Substitutions in a minibinder against a DUF2251 protein

An arginine stood on a strand of the target, sharing the binding site with tyrosines, tryptophans and a scattering of acidic side chains. That target was a DUF2251 domain-containing protein from Streptosporangiaceae, and its partner was a helical minibinder of 65 residues. All structures and outcomes were in silico predictions, with binding judged by a model's interface score rather than measured.

Target sequence: MIVRCVQITGPDGEPIDAYPGVHVGGQYVVLEVYSDAEVYYVRIIGDDDESPGTLWDPSMFETVDPRIPTCWTMTLEDGMLRAAPSSWHRVGFWNDYFDRAPQAVADFEEGKAATLAESTCL

Starting binder: DPLKEFLKFLEKQGHAAQDAKKILEKGVDKATSKEKKILARIYKIYYNENGGDKEEKAEVLKLFQ

Here is the predicted structure of the unmutated complex.
């Protein structure tokens, strides 16, 4: 799944000129989607690749490649739909990743690589 | 303190968490109904990612009502 940034929004949802990690017209690979009945969020690989997997407001983006990677699994818990590589669904995964736990970093890199292998900028 | 752990989570997140972080730092008692809905949605992501006590989740979500 690939998206293009069509606008950058500030805290109140108002257009702003810039935010670190994306630019208008940039294309980004989606790594994870969260959705409930009202709103959804995405995790992407940003411009500098220094902080991959942070959460972004999808109102900033439009879909370029709608294909869902086959390495993703989907779960439905407590009204929340979550789509991501299977190893990322475990409790505490993102907290461990941001704390640089070696297994979480390895699982992140493996899931990212599998997602990238199925993603093209065609 | 569950709100402190939630704030630590928000500090690690990107663009989507900035609204929730500002609302929480301002104080939940000063938040509008719309702002409390923002907190509740992202807290559910936090809880689903980190797990924990169901009773604690219910008490935190009451703060966001």
């Amino acid at each position: 799944m690939i998206v293009r940034c069509v606008q950058i929004t500030g805290p109140d949802g108002e257009p702003i000129d810039a935010y670190p990690g994306v630019h208008v017209g940039g294309q980004y690979v989606v790594l994870e989607v969260y959705s409930d009945a009202e709103v959804y969020y995405v995790r992407i690989i940003g411009d500098d690749d220094e902080s991959p997997g942070t959460l972004w407001d999808p109102s900033m983006f439009e879909t370029v490649d709608p294909r869902i990677p086959t390495c993703w699994t989907m779960t439905l818990e407590d009204g929340m739909l979550r789509a991501a590589p299977s190893s990322w669904h475990r409790v505490g995964f993102w907290n461990d990743y941001f704390d640089r736990a070696p297994q979480a970093v390895a699982d992140f890199e493996e899931g990212k690589a599998a997602t990238l292998a199925e993603s093209t900028c065609l | 303190d569950p709100l402190k752990e939630f704030l630590k989570f928000l500090e690690k997140q990107g663009h989507a968490a900035q609204d929730a972080k500002k609302i929480l730092e301002k104080g939940v008692d000063k938040a509008t109904s719309k702002e409390k809905k923002i907190l509740a949605r992202i807290y559910k992501i936090y809880y689903n990612e980190n797990g924990g006590d169901k009773e604690e989740k219910a008490e935190v979500l009451k703060l966001f009502q």

At the outset, the binder's first helix reached target Phe98, its second lay against the loops bearing Pro11 and Leu55, and its third crossed the strands around that arginine, Arg43. Each variant was built on the running best and compared with it, and only improvements were carried forward.

1. N48S left the ranking essentially unchanged. On the third helix, binder Asn48 had only grazed target Glu77, Asp78, Met80 and Arg82, and serine still brushed the latter two. There was apparently little to lose by shortening it.

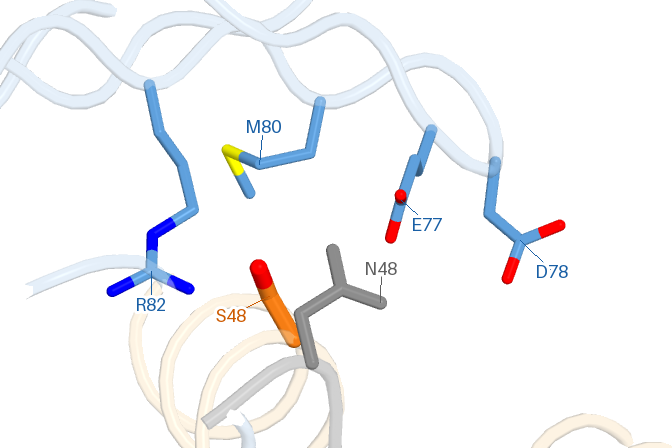
N48S is shown near target Glu77, Asp78, Met80 and Arg82, with the old side chain gray, the new one orange and target residues blue. Dashes in these pictures mark polar contacts in a single prediction; the discussion ignores those that don't recur across predictions.

2. E49R decreased predicted affinity. Binder Glu49, on the third helix, had formed a salt bridge with target Arg43, hydrogen-bonded to Tyr34 and the Gly92 backbone, and rested against Trp94, although acidic Glu32 lay close. The variant could not be placed reliably, so a clash of charge or bulk with target Arg43 remained an inference.

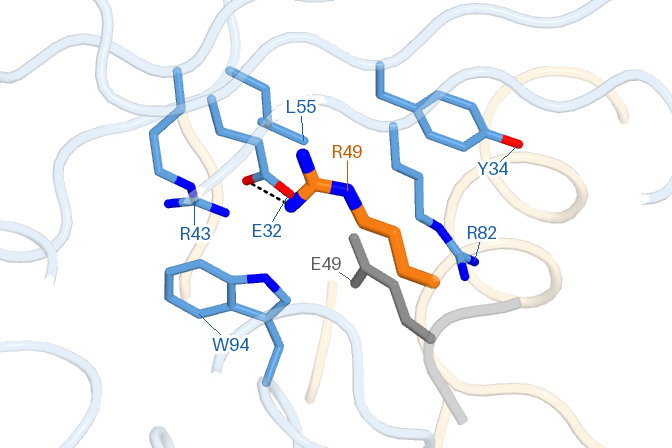
E49R is shown with target Glu32, Tyr34, Arg43 and Trp94.

3. K12N was level with the running best. On the first helix, asparagine kept the lysine's contact with target Phe98 but gave up its hydrogen bond to Asn95 and salt bridge to Asp99. New hydrogen bonds elsewhere, to the target backbone, may have compensated.

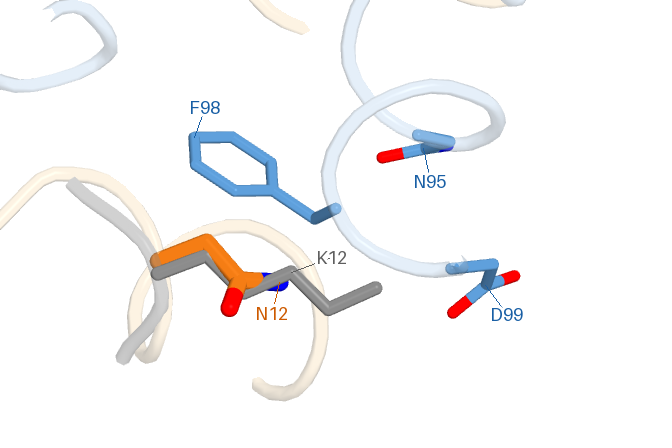
K12N appears beside target Asn95, Phe98 and Asp99.

4. D19I, K22I and E49K together were inferior by the score. Binder Asp19 and Lys22, on the second helix, had both leaned on target Pro11, and the variant had no dependable binding geometry. A positive charge near target Arg43 echoed variant 2, but the substitutions' effects could not be separated.

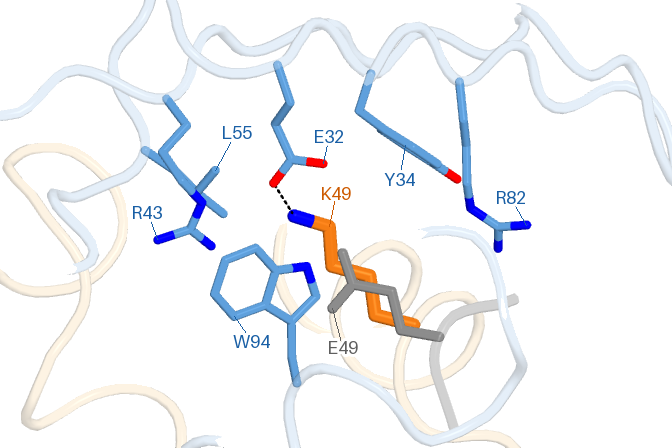
E49K is shown with target Glu32, Tyr34, Arg43 and Trp94.

5. D19L, E49Q and N50D made no appreciable difference to the ranking. Binder Gln49 replaced the salt bridge to target Arg43 with a hydrogen bond, keeping Gly92 and Trp94 but losing Tyr34. Binder Asp50 bonded to target Asn95, while the leucine only skimmed Pro11 and Asp12. In this company, a neutral side chain of glutamate's length seemed acceptable.

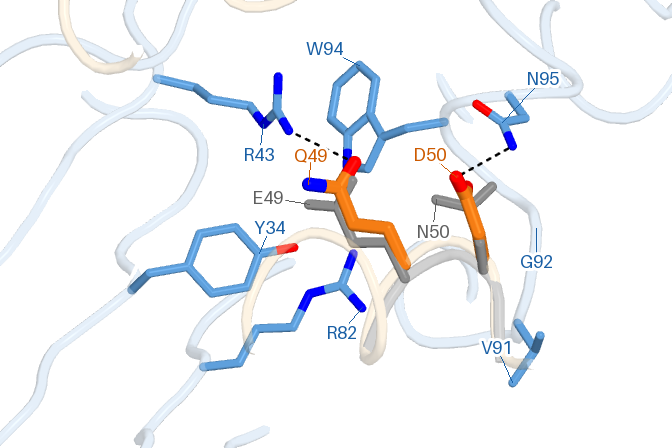
E49Q and N50D appear among target Tyr34, Arg43, Gly92, Trp94 and Asn95.

6. I45E was expected to hurt binding. Binder Ile45, on the third helix, had nestled against target Tyr34, Tyr41 and Met80. The variant's placement was uncertain, but burying a carboxylate in that hydrophobic patch would plausibly strip away its water with little in return.

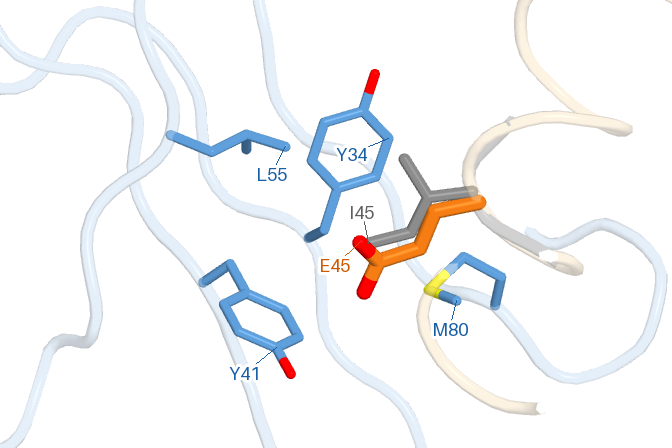
I45E is laid onto the earlier pose, beside target Tyr34, Tyr41, Leu55 and Met80.

7. H15Y with N50D ranked lower. Binder His15, on the second helix, had hydrogen-bonded to the backbone of target Thr9 and fitted against Tyr19, Trp56 and Met60, whereas binder Asn50 made only glancing contacts. No trustworthy pose emerged. Since N50D had been tolerated in variant 5, suspicion fell on the larger tyrosine, without proof.

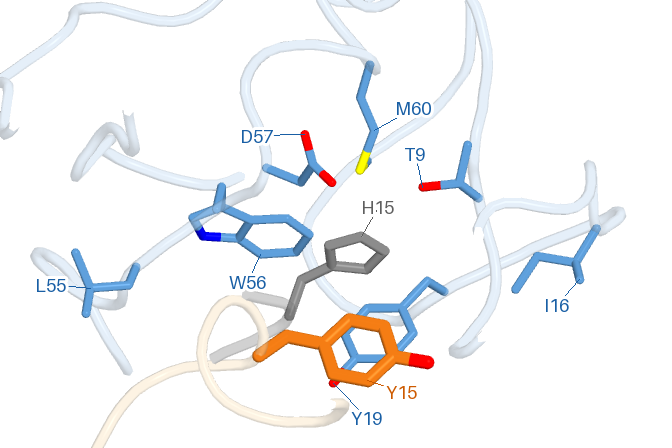
H15Y is overlaid on the earlier pose, with target Thr9, Tyr19, Trp56 and Met60.

8. With I45M, predicted affinity held steady. Methionine kept target Tyr34 and Tyr41 and exchanged Met80 for Leu55. Set beside variant 6, this suggested that the patch cared more about hydrophobic character than exact shape.

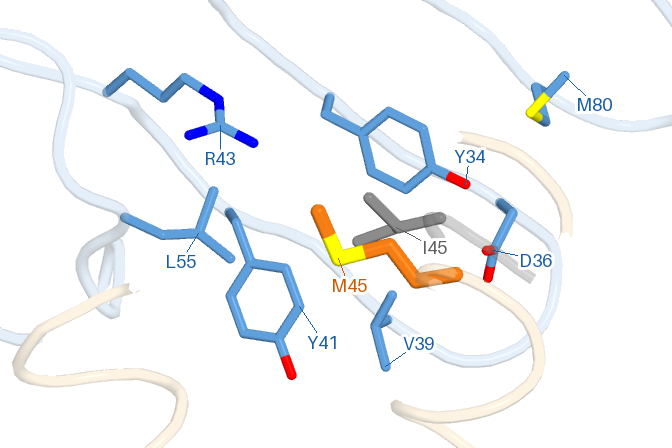
I45M is shown against target Tyr34, Tyr41, Leu55 and Met80.

9. D19F increased predicted affinity and became the running best. Aspartate had contacted target Pro11, while phenylalanine covered both Gly10 and Pro11. The ring may have suited that loop, and removing a charge near target Asp12 may have helped. Distant contacts also appeared, including a salt bridge from binder Arg41 to target Asp36.

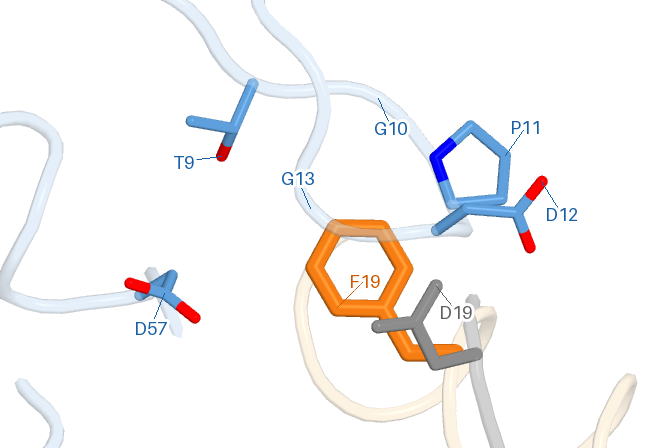
D19F appears beside target Gly10, Pro11 and Asp12.

10. K12W with H15E was inferior to the new running best by the score. Binder Lys12 had touched target Phe98, and binder His15 had sat among target Tyr19, Trp56, Asp57 and Met60. The new contacts could not be modelled confidently. Glutamate plausibly suited that aromatic, partly acidic setting poorly, though the tryptophan could also have contributed.

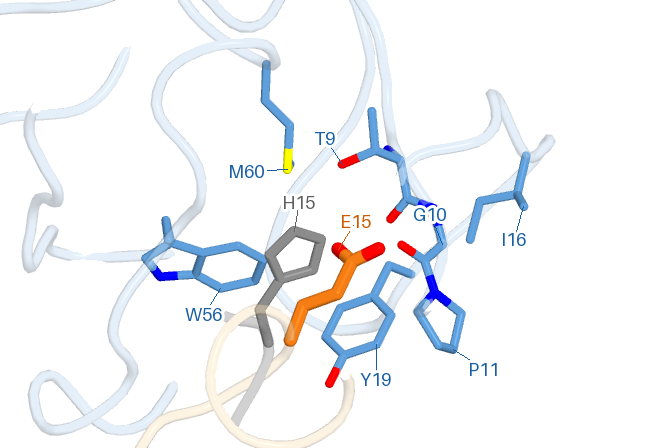
H15E is laid onto the earlier pose, near target Thr9, Tyr19, Trp56 and Met60.

11. Q18E with F19N ranked higher, and both were carried forward. Binder Glu18 hydrogen-bonded to target Tyr19, which the glutamine had by then only brushed. Binder Asn19 stayed against target Pro11 and added a hydrogen bond to its backbone. Together, these polar contacts apparently outweighed the loss of the ring.

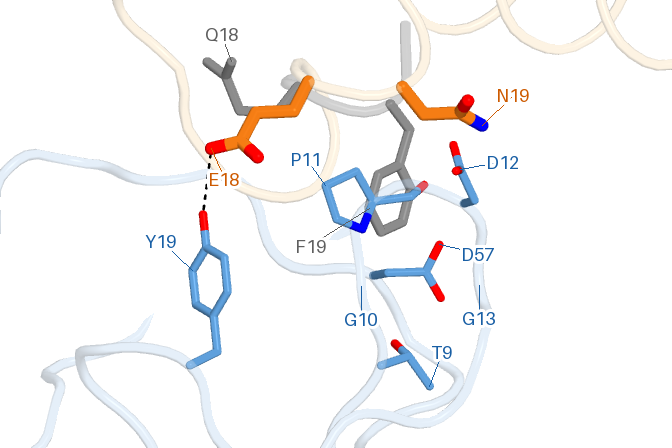
Q18E and F19N are shown with target Gly10, Pro11 and Tyr19.

12. N19L, K44R and N48K roughly tied with the running best. Binder Lys48 gained a salt bridge to target Glu77 and a hydrogen bond to Thr75, but lost the asparagine's Tyr34 contact and Arg82 hydrogen bond. The leucine gave up the bond to target Pro11, and the arginine loosened contact with Asp78. Gains and losses seemed to cancel.

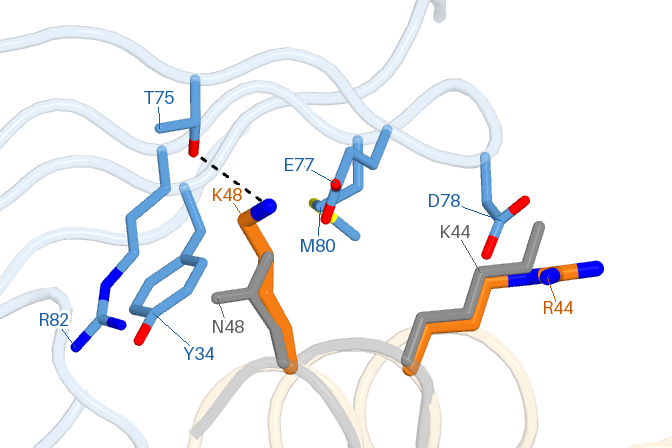
N48K and K44R appear near target Thr75, Glu77, Asp78 and Arg82.

13. F9W with K12R was superior by the score and became the running best. Binder Arg12 stayed on target Phe98 and restored the Asp99 salt bridge, which the lysine no longer made. Binder Trp9 lightly touched target Arg43 and Asn95, where phenylalanine had lacked any lasting contact. Arginine's flat, charged end can serve both a ring and an acid, but neither substitution was tested alone.

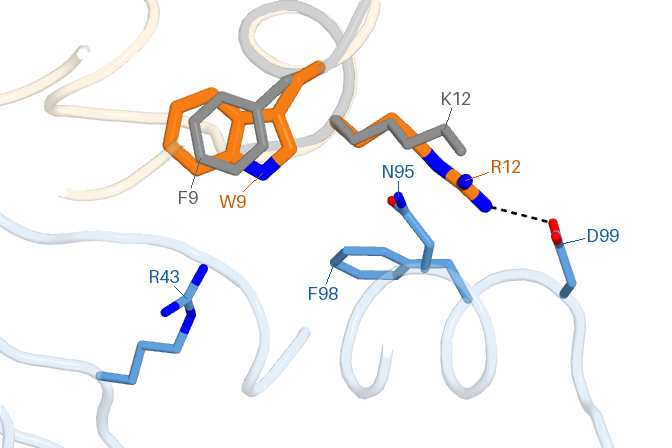
K12R and F9W are shown with target Arg43, Asn95, Phe98 and Asp99.

14. Predicted affinity decreased with E49S. Serine preserved the hydrogen bonds to target Tyr34 and Gly92 but lost the Arg43 salt bridge and the packing against Tyr34 and Trp94. It was probably too short to span the site.

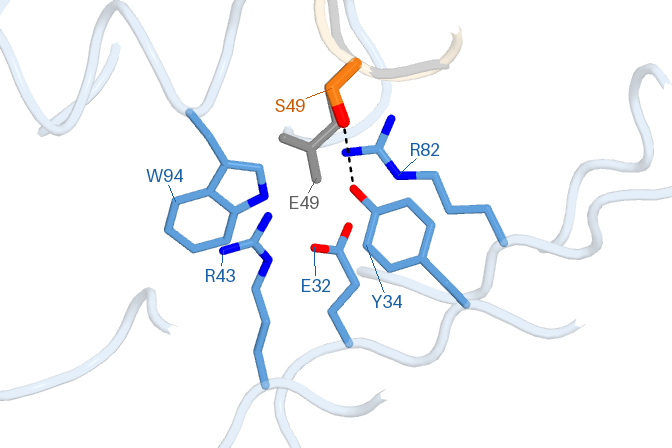
E49S appears among target Tyr34, Arg43 and Trp94.

15. E49D ranked far lower. Aspartate retained the links to target Arg43 and Trp94 and the Tyr34 hydrogen bond, but stopped packing against Tyr34 and shifted its backbone bond from Gly92 to Asn95. Binder Asn48 also lost target Tyr34 and Arg82. The shorter acid may have pulled the helix out of position, although the contacts did not fully explain so large a drop.

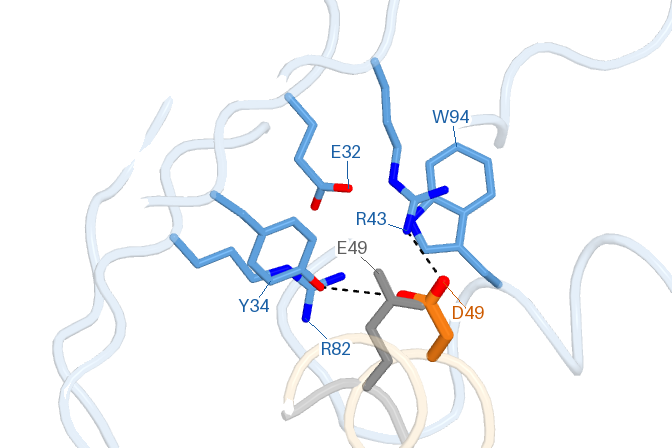
E49D is shown with target Tyr34, Arg43, Arg82 and Trp94.

16. N19Q, S33P and I38F were together expected to help, and were kept. Binder Gln19 remained against target Pro11 while moving its hydrogen bond to the Gly10 backbone. On the third helix, binder Phe38 reached target Tyr41, where isoleucine had made no persistent contact, and position 33 stayed out of the interface. Aromatic packing was a plausible contributor, but the credit belonged to the set.

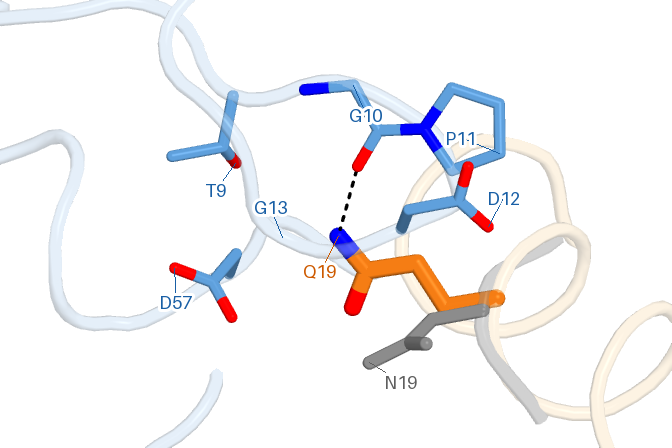
N19Q appears beside target Thr9, Gly10, Pro11 and Asp12.

Variant 16 was the overall best. Carrying F9W, K12R, Q18E, D19Q, S33P and I38F relative to the start, it ranked far higher than that design and had a confidently predicted interface.

Final binder: DPLKEFLKWLERQGHAAEQAKKILEKGVDKATPKEKKFLARIYKIYYNENGGDKEEKAEVLKLFQ

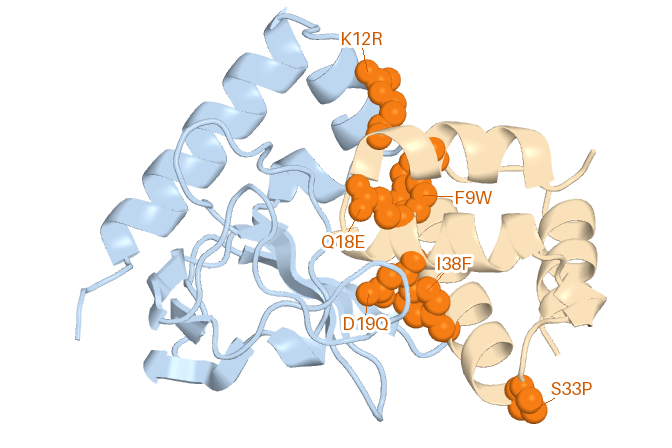
The final complex is shown with the target pale blue, the binder pale orange and side chains that differ from the start as orange spheres.

What, then, did this target want? The predictions favored glutamate at binder position 49, reaching target Arg43, Tyr34 and Trp94, with length apparently mattering more than negative charge. They favored a hydrophobic residue at binder position 45 against target Tyr34 and Tyr41 and, less certainly, histidine at binder position 15. Around that core, binder position 19 did well with a ring or, in combinations, a neutral amide against the target's Pro11 loop. Binder Glu18, Arg12, Trp9 and Phe38 were supported only as members of groups. The choices to avoid were a short or positive side chain at binder position 49, an acid at 45, and probably tyrosine or glutamate at 15.